A tryptophan on one of the target's helices is the most distinctive residue of this site, a largely helical surface rich in aspartate and glutamate. The target is a regulator of competence-specific genes from Bradyrhizobium, possibly a single domain of it, and the binder is a nanobody. All structures and outcomes here are computed predictions, not measurements.

Target sequence: MNREFLIDLFADFGPVAIRKMFSGYGISADGVNFALALRAGLFFRADEVTIPDFEAEGSKPFQYATRAKTVVVNSYWELPARLFDDSEELSQWARAALAAAQRAKVKKRPKLKKAAKKVAKKPPANKRTIKKAVRRVGKGA

Starting nanobody: QVQLQESGGGLVQAGGSLRLSCAVSGITFSKSALYWYRQAPGKQRELVAIIFIRGVPDYADSAKGRFTISRDNTKNTVYLQMDNLKPEDTAVYYCNARRKSNRYWGQGTQVTVSS

A model of the two together, with the target as the first chain:
């Protein structure tokens, strides 16, 4: 998948920013990463609210092998293949993925409350670019 | 046998409201995503709203702020509350359920909005 294909794919969803990564592309809207275009496929941000829909389609979470183990990234699930031909529904799934990414940001803010029993308060979500840009997309739930 | 049966369509004046219902049988409703589509005369069928398995809704731009999709897993029913109706909302509205790789359609219910 190349940059032009991805822009076209999200045409009904709206404008996306596509950032080249070591292993593919990161895809964001309004500064929020919500999808990964990798050699293994296209993966949308997911969480406990949306994972059942991916499971119902037979999708699986992104995973990759390291020397030591297979790493499963449960925060990113493969987009159902049928949606590549259904830009209207793809747009709705993309908005759901963006919402899942936003929920993950909110969870990190309440994580400041839980961490406050041991650690000083973290800055507001504007530090997401530093802490969670491309690297956190592969790990965040 | 999977069955989807829409109801609640009819004639309404512009600015009015209708509530569509779709009763679903023959599949596990609580594990199905539910959709509303519509087709106006001479137009292609378009997606109006989805409600995901865990109840997250999403809407086409034409429906945002005016329509509300909801589901009741105890009654195996999906709803579309349509408020502030406009003549351009005139269409046959179709319920759709997706379970695994299968997609199931209702017969549709006519909504007519007079100016």
């Amino acid at each position: 998948m190349n940059r032009e294909f991805l822009i076209d794919l999200f045409a009904d969803f709206g404008p996306v920013a596509i950032r080249k990564m070591f292993s593919g592309y990161g895809i964001s809207a309004d500064g929020v990463n919500f999808a990964l275009a990798l050699r293994a496929g296209l993966f949308f941000r997911a969480d406990e609210v949306t994972i059942p829909d991916f499971e119902a389609e037979g999708s699986k979470p992104f995973q990759y092998a390291t020397r030591a183990k297979t790493v499963v990234v449960n925060s990113y699930w493969e987009l159902p293949a049928r949606l590549f031909d259904d830009s209207e529904e793809l747009s709705q799934w993309a908005r759901a993925a963006l919402a899942a990414a936003q929920r993950a940001k909110v969870k990190k803010r309440p994580k400041l409350k839980k961490a406050a029993k041991k650690v000083a308060k973290k800055p507001p979500a504007n530090k997401r670019t530093i802490k969670k840009a491309v690297r956190r997309v592969g790990k965040g739930a | 046998q999977v069955q989807l049966q829409e109801s609640g369509g009819g004639l309404v004046q512009a600015g009015g409201s209708l509530r569509l219902s779709c009763a679903v049988s023959g599949i596990t409703f609580s594990k199905s995503a539910l959709y509303w589509y519509r087709q106006a005369p001479g137009k292609q069928r378009e997606l109006v709203a989805i409600i995901f398995i865990r109840g997250v809704p999403d809407y086409a731009d034409s429906a945002k702020g005016r329509f509300t999709i909801s589901r009741d897993n105890t009654k195996n029913t999906v709803y579309l509350q349509m408020d502030n109706l406009k003549p351009e909302d005139t269409a046959v509205y179709y319920c759709n359920a997706r379970r695994k790789s299968n997609r199931y359609w209702g017969q549709g219910t006519q909504v007519t909005v007079s100016s």

Residues are numbered sequentially, not by an antibody scheme. The nanobody's CDR2 loop lies across the target's Trp93 and its neighbours, with CDR1, CDR3 and the framework making further contacts. Each variant is made from, and compared with, the best design so far, called the reference.

## Variant 1: position 54

Replacing arginine 54 with glutamate, in CDR2, is predicted to impair binding severely. The arginine rests against the target's Val49 and Pro52, whereas the variant cannot be placed on the target with confidence. With the target's Glu48 and Asp53 nearby, a negative side chain may be repelled where a positive one is welcome.

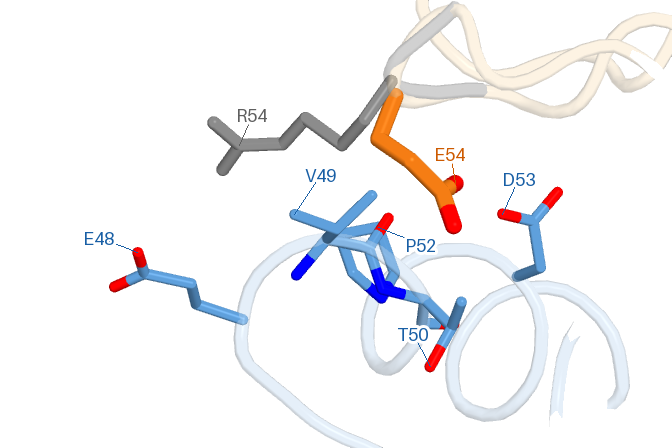
Arginine 54 to glutamate, overlaid on the reference pose near Glu48, Val49, Pro52 and Asp53, with the old side chain gray, the new one orange and target residues blue. Dashes in these pictures mark polar contacts in a single prediction; the text goes by what most predictions agree on, which may be fewer bonds.

## Variant 2: position 52

The predicted verdict on phenylalanine 52 to lysine, in CDR2, is greatly reduced binding. The phenyl ring packs against the target's Asp53, Trp93 and Ala96, and with lysine no reliable complex emerges. A flexible, charged chain is presumably a poor substitute for a flat, nonpolar ring, even with an aspartate close by.

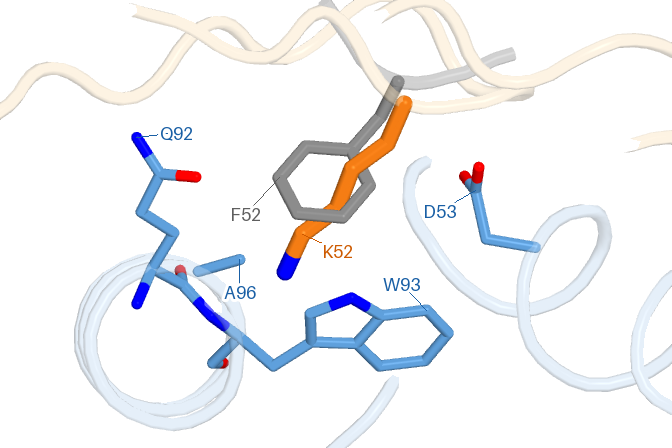
Phenylalanine 52 to lysine, overlaid on the reference pose beside the target's Asp53, Trp93 and Ala96.

## Variant 3: position 52

Where phenylalanine 52 is changed to leucine, the binder's predicted affinity falls steeply. Again there is no dependable pose. Leucine is nonpolar but smaller and branched, which suggests that hydrophobicity alone is insufficient and that the shape of the ring matters against the target's Trp93.

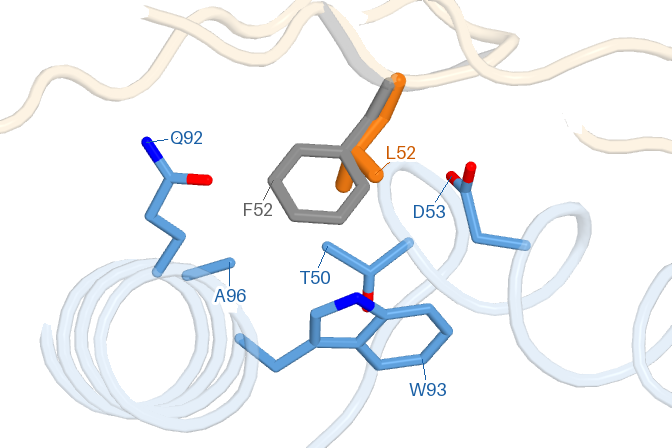
Phenylalanine 52 to leucine, overlaid on the reference pose beside the target's Asp53, Trp93 and Ala96.

## Variant 4: position 54

Arginine 54 to tyrosine is expected to weaken binding a great deal. Aromatic rings often stack well on proline, yet this variant finds no convincing placement to replace the arginine's contact with the target's Val49 and Pro52. The position may need flexibility, positive charge or both, and tyrosine offers neither.

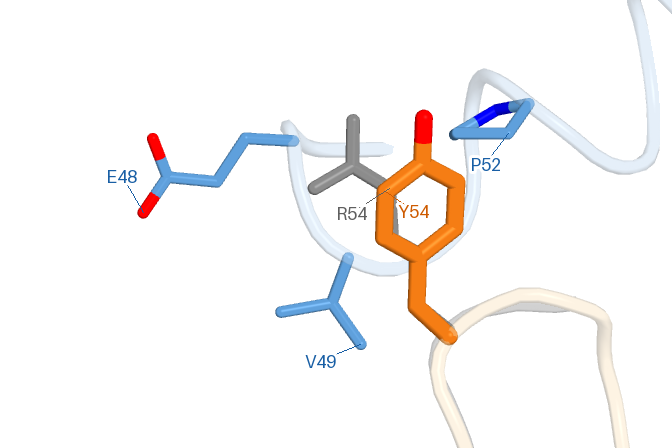
Arginine 54 to tyrosine, overlaid on the reference pose near the target's Glu48, Val49 and Pro52.

## Variant 5: position 56

For valine 56 to serine, in CDR2, the computed verdict is much weaker binding. The valine only grazes the target's Val49, yet the serine variant has no trustworthy pose. So small a contact hardly explains the result, although valine may also help the loop keep its shape.

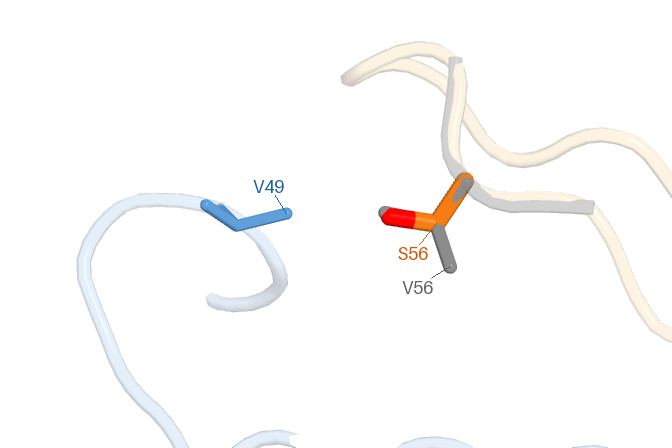
Valine 56 to serine, overlaid on the reference pose beside the target's Val49.

## Variant 6: position 31

Where lysine 31 is changed to threonine, in CDR1, predicted affinity climbs sharply. Both side chains merely brush the target's Ala56, so the contacts do not account for the gain. An indirect effect on the conformation of CDR1 is possible. This variant becomes the reference, and Thr31 is carried forward.

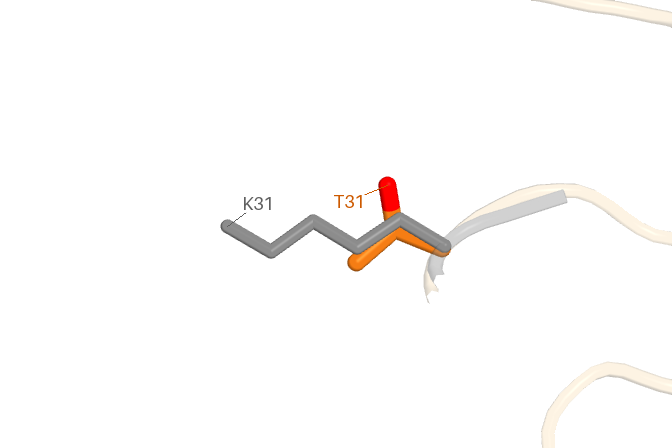
Lysine 31 to threonine, with no target residue close enough to be drawn.

## Variant 7: position 58

Replacing aspartate 58 with tyrosine, in CDR2, is predicted to impair binding badly. The aspartate packs against the target's Gln92 and Arg95, hydrogen-bonds to Gln92 through backbone and forms a salt bridge with Arg95. The variant yields no credible complex, perhaps because a large ring cannot fit so close to this helix.

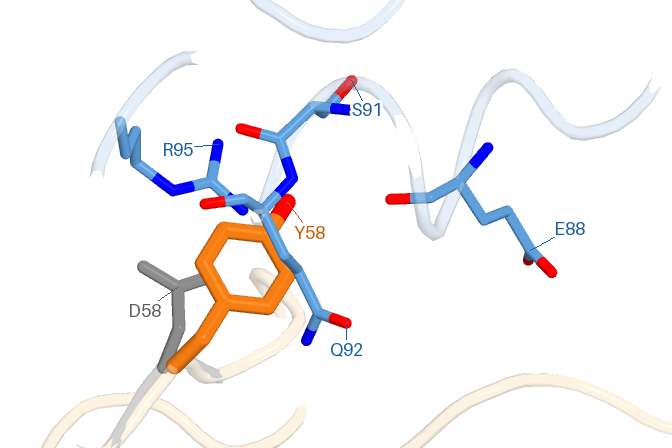
Aspartate 58 to tyrosine, overlaid on the reference pose near the target's Glu88, Gln92 and Arg95.

## Variant 8: positions 35 and 54

The predicted verdict on tyrosine 35 to glutamine, in CDR1, together with arginine 54 to lysine is improved binding. Tyr35 packs on the target's Glu89 and hydrogen-bonds to it and to Arg82, while glutamine keeps only the bond to Glu89. Lys54 preserves the packing on Val49 and Pro52, as might be expected of another long, positive side chain. The binder's Phe52 also gains contact with Gln92. Neither replacement can be credited separately, and both enter the reference.

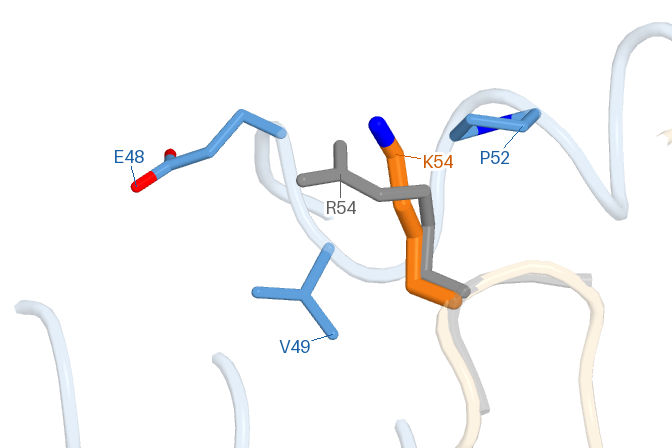
Arginine 54 to lysine, beside the target's Glu48, Val49 and Pro52.

## Variant 9: positions 54 and 58

Where lysine 54 to serine is combined with aspartate 58 to threonine, predicted affinity drops a long way. Serine touches the target's Val49 and hydrogen-bonds to its backbone, but no longer reaches Pro52. Threonine packs on and hydrogen-bonds to Gln92, giving up Arg95, which pairs with the binder's Asp61 instead. The binder's Leu47 and Phe52 both lose contact with Gln92. This variant alone cannot show which replacement is responsible.

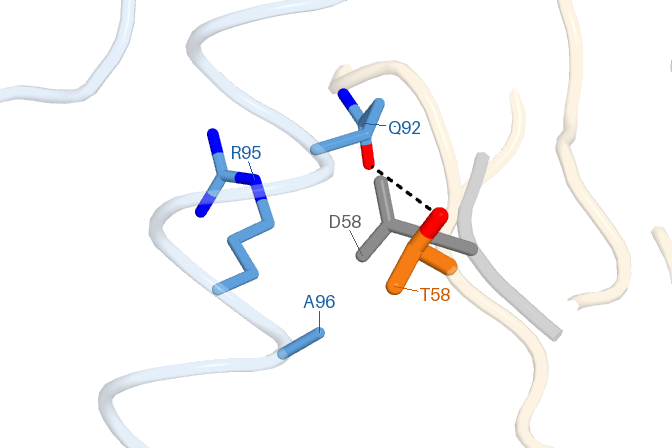
Aspartate 58 to threonine, made alongside serine 54, near the target's Gln92, Arg95 and Ala96.

## Variant 10: position 58

Aspartate 58 to threonine on its own is predicted to improve binding. The salt bridge from this position to the target's Arg95 disappears, but threonine hydrogen-bonds to Gln92 and packs against Gln92, Arg95 and Ala96. Its compact pairing of hydroxyl and methyl groups seems to suit this partly polar, partly nonpolar patch.

Elsewhere, the binder's Ile50 gains packing on Glu89, Val56 settles against Val49, and the Tyr59 backbone bonds to Gln92. Gln35 loses its bond to Glu89, and Phe52 its contact with Gln92. Thr58 joins the reference, and the comparison points to serine 54 as the cause of the previous variant's loss.

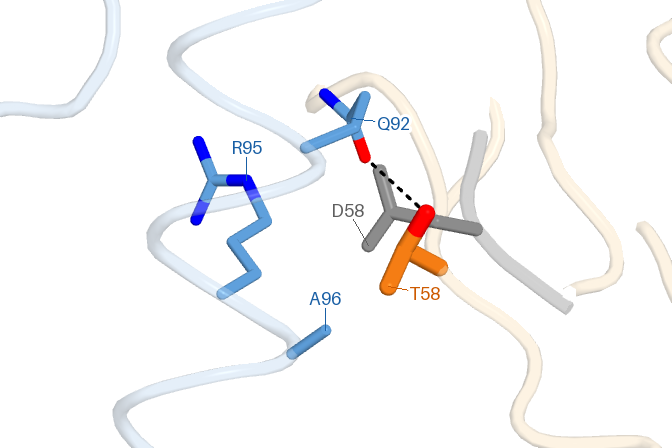
Aspartate 58 to threonine, beside the target's Gln92, Arg95 and Ala96.

## Variant 11: position 103

The computed verdict on arginine 103 to aspartate, in CDR3, is essentially unchanged binding. The binder's arginine forms salt bridges with the target's Asp86 and Glu89 but also lies near the like-charged Arg82. Aspartate makes no lasting contact. The binder's Arg98 takes up a salt bridge with Glu89, while Ile50 loses its packing there. Lost attraction may be offset by the new pairing and by relief of repulsion. The reference keeps its arginine.

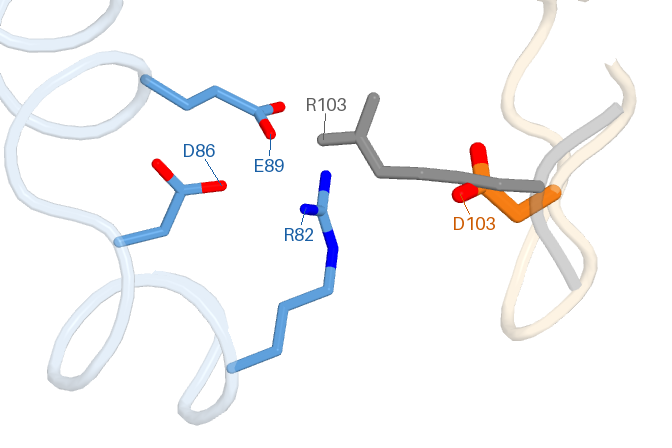
Arginine 103 to aspartate, near the target's Arg82, Asp86 and Glu89.

## Variant 12: position 59

Where tyrosine 59 is changed to isoleucine, in CDR2, predicted affinity is preserved. Both residues hydrogen-bond to the target's Gln92 through their backbone, which likely explains why the side chain matters little. Tyr59 stays in the reference.

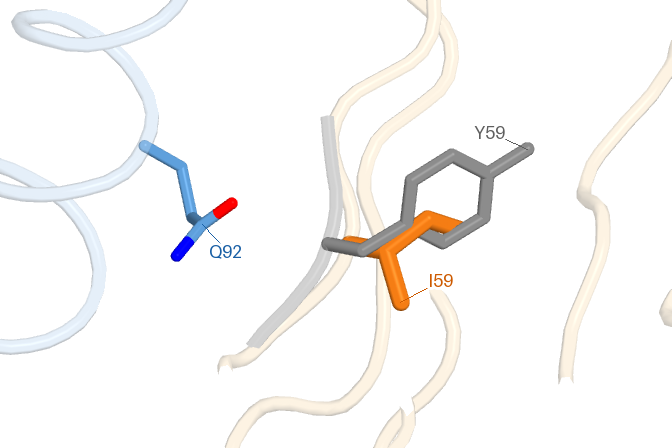
Tyrosine 59 to isoleucine, beside the target's Gln92.

## Variant 13: position 52

Phenylalanine 52 to tyrosine is expected to impair binding severely. Only a hydroxyl is added to the ring that lies against the target's Asp53, Trp93 and Ala96, yet no reliable pose remains. The hydroxyl may lack room or a hydrogen-bonding partner. Taken with lysine and leucine, this suggests a close fit to phenylalanine itself.

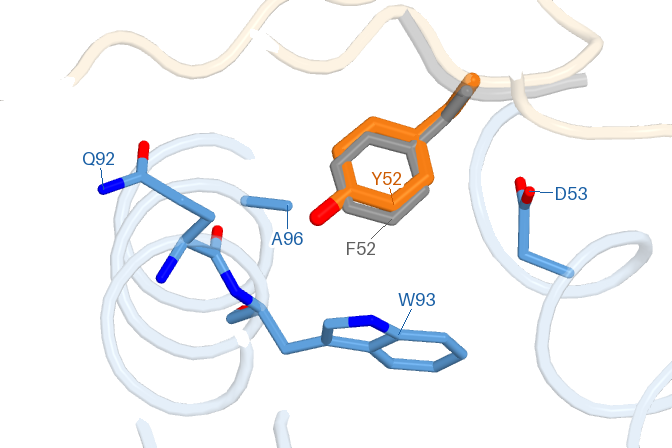
Phenylalanine 52 to tyrosine, overlaid on the reference pose beside the target's Asp53, Trp93 and Ala96.

## Variant 14: position 58

For threonine 58 to histidine, the predicted verdict is reduced binding. Histidine still packs against the target's Gln92, Arg95 and Ala96, but the hydrogen bond to Gln92 is gone, and the binder's Leu47 also loses contact with that glutamine. As with tyrosine, a ring appears less suitable here than a small polar side chain. Thr58 is retained.

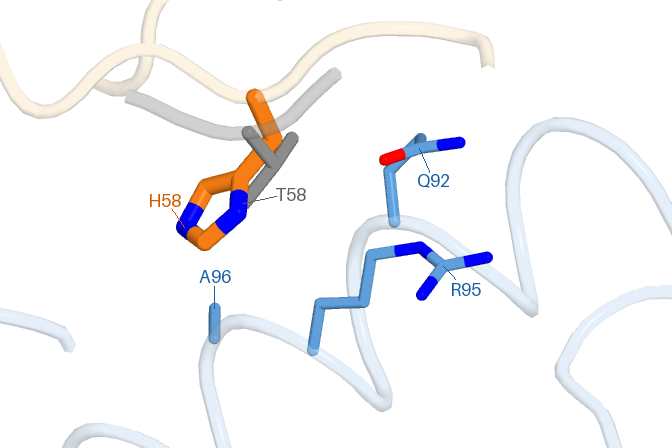
Threonine 58 to histidine, beside the target's Gln92, Arg95 and Ala96.

## Variant 15: positions 54 and 98

Where lysine 54 to methionine is combined with arginine 98 to threonine, in CDR3, predicted affinity falls sharply. Methionine keeps the packing on the target's Val49 and Pro52 but carries no charge. Arg98 lies against the target's Arg82 despite their like charges, whereas threonine touches Glu57 instead.

The wider interface also shifts. The binder's Phe52 leaves Trp93 and meets Thr50, and Leu47 loses its backbone bond to Glu88. New hydrogen bonds from the binder's Tyr37 to Glu89, and between the backbones of its Lys100 and the target's Ala56, evidently do not compensate. The loss cannot be assigned to either replacement, and neither is kept.

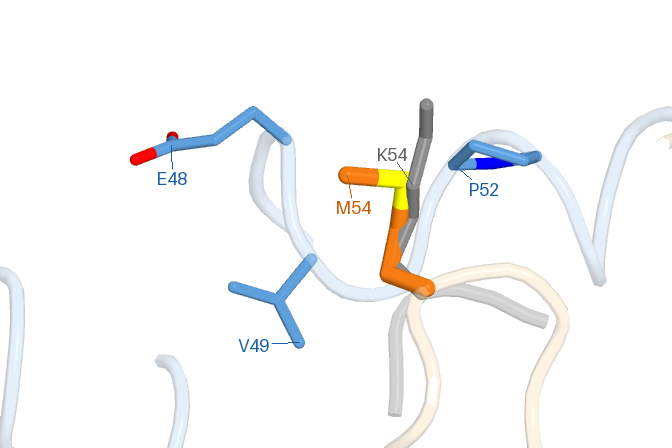
Lysine 54 to methionine, beside the target's Glu48, Val49 and Pro52.

## Variant 16: position 103

Arginine 103 to lysine is predicted to make no real difference to binding. Lysine keeps the salt bridge to the target's Asp86, loses the one to Glu89 and avoids the close approach to Arg82. Since aspartate is tolerated too, the charge here seems to contribute little overall. The reference is unchanged.

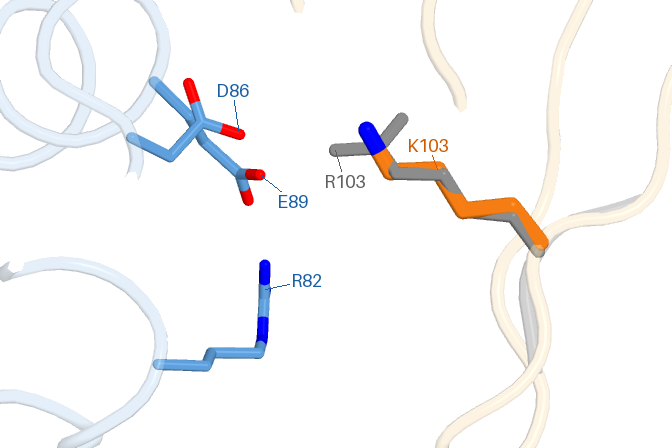
Arginine 103 to lysine, near the target's Arg82, Asp86 and Glu89.

## Variant 17: positions 58 and 98

The computed verdict on threonine 58 to asparagine together with arginine 98 to tyrosine is reduced binding. Asparagine packs on the target's Gln92 and hydrogen-bonds to its backbone, but lacks threonine's packing on Arg95 and Ala96. Tyrosine lies against Glu57 and Arg82, without the like-charge pairing. The lost packing at 58 is a plausible cause, although either replacement could be responsible. Neither is adopted.

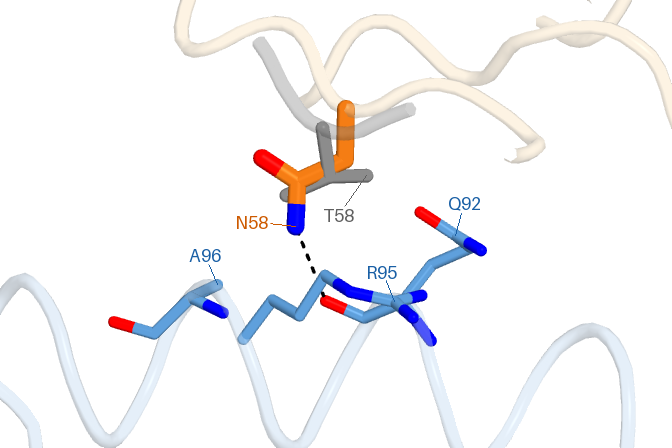
Threonine 58 to asparagine, beside the target's Gln92, Arg95 and Ala96.

## The resulting design

The best design overall is variant 10, which carries lysine 31 to threonine, tyrosine 35 to glutamine, arginine 54 to lysine and aspartate 58 to threonine. It is predicted to bind far better than the starting nanobody, with a confidently modelled interface.

Final sequence: QVQLQESGGGLVQAGGSLRLSCAVSGITFSTSALQWYRQAPGKQRELVAIIFIKGVPTYADSAKGRFTISRDNTKNTVYLQMDNLKPEDTAVYYCNARRKSNRYWGQGTQVTVSS

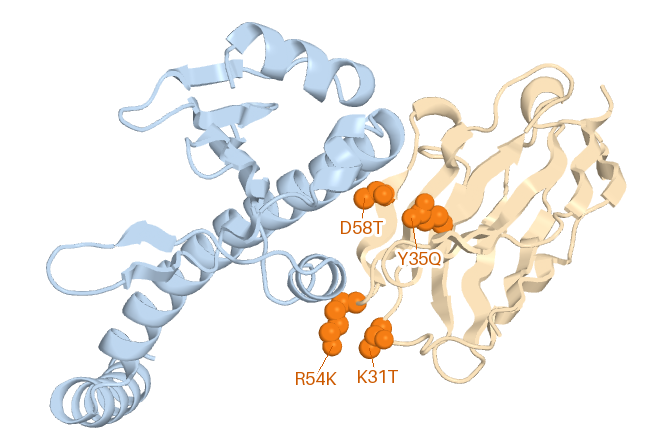
The whole final complex, with the target pale blue, the binder pale orange and the side chains that differ from the start as orange spheres.

## What the target wants

The predictions favor an interface carried by CDR2. At binder position 52 they favor phenylalanine against the target's Asp53, Trp93 and Ala96. At 54 they favor a long, positive side chain, lysine or arginine, across Val49 and Pro52, with valine at 56 beside Val49. At 58 they favor a small polar residue, best of all threonine, which bonds to Gln92 while packing on Arg95 and Ala96. The binder's Leu47, Ile50 and Ile53 add packing and its Asp61 pairs with Arg95, though none of these is varied.

In CDR1, threonine is preferred to lysine at 31 for reasons the contacts leave open, while Gln35 is supported only in combination with Lys54. Positions 59 and 103 tolerate the replacements tried. Arg98 is best left in place provisionally, since it is replaced only alongside other changes.

The replacements to avoid are lysine, leucine or even tyrosine at 52, glutamate, tyrosine or serine at 54, serine at 56, and rings at 58. Overall, the predictions favor a close fit along CDR2 over keeping any particular salt bridge at 58 or 103.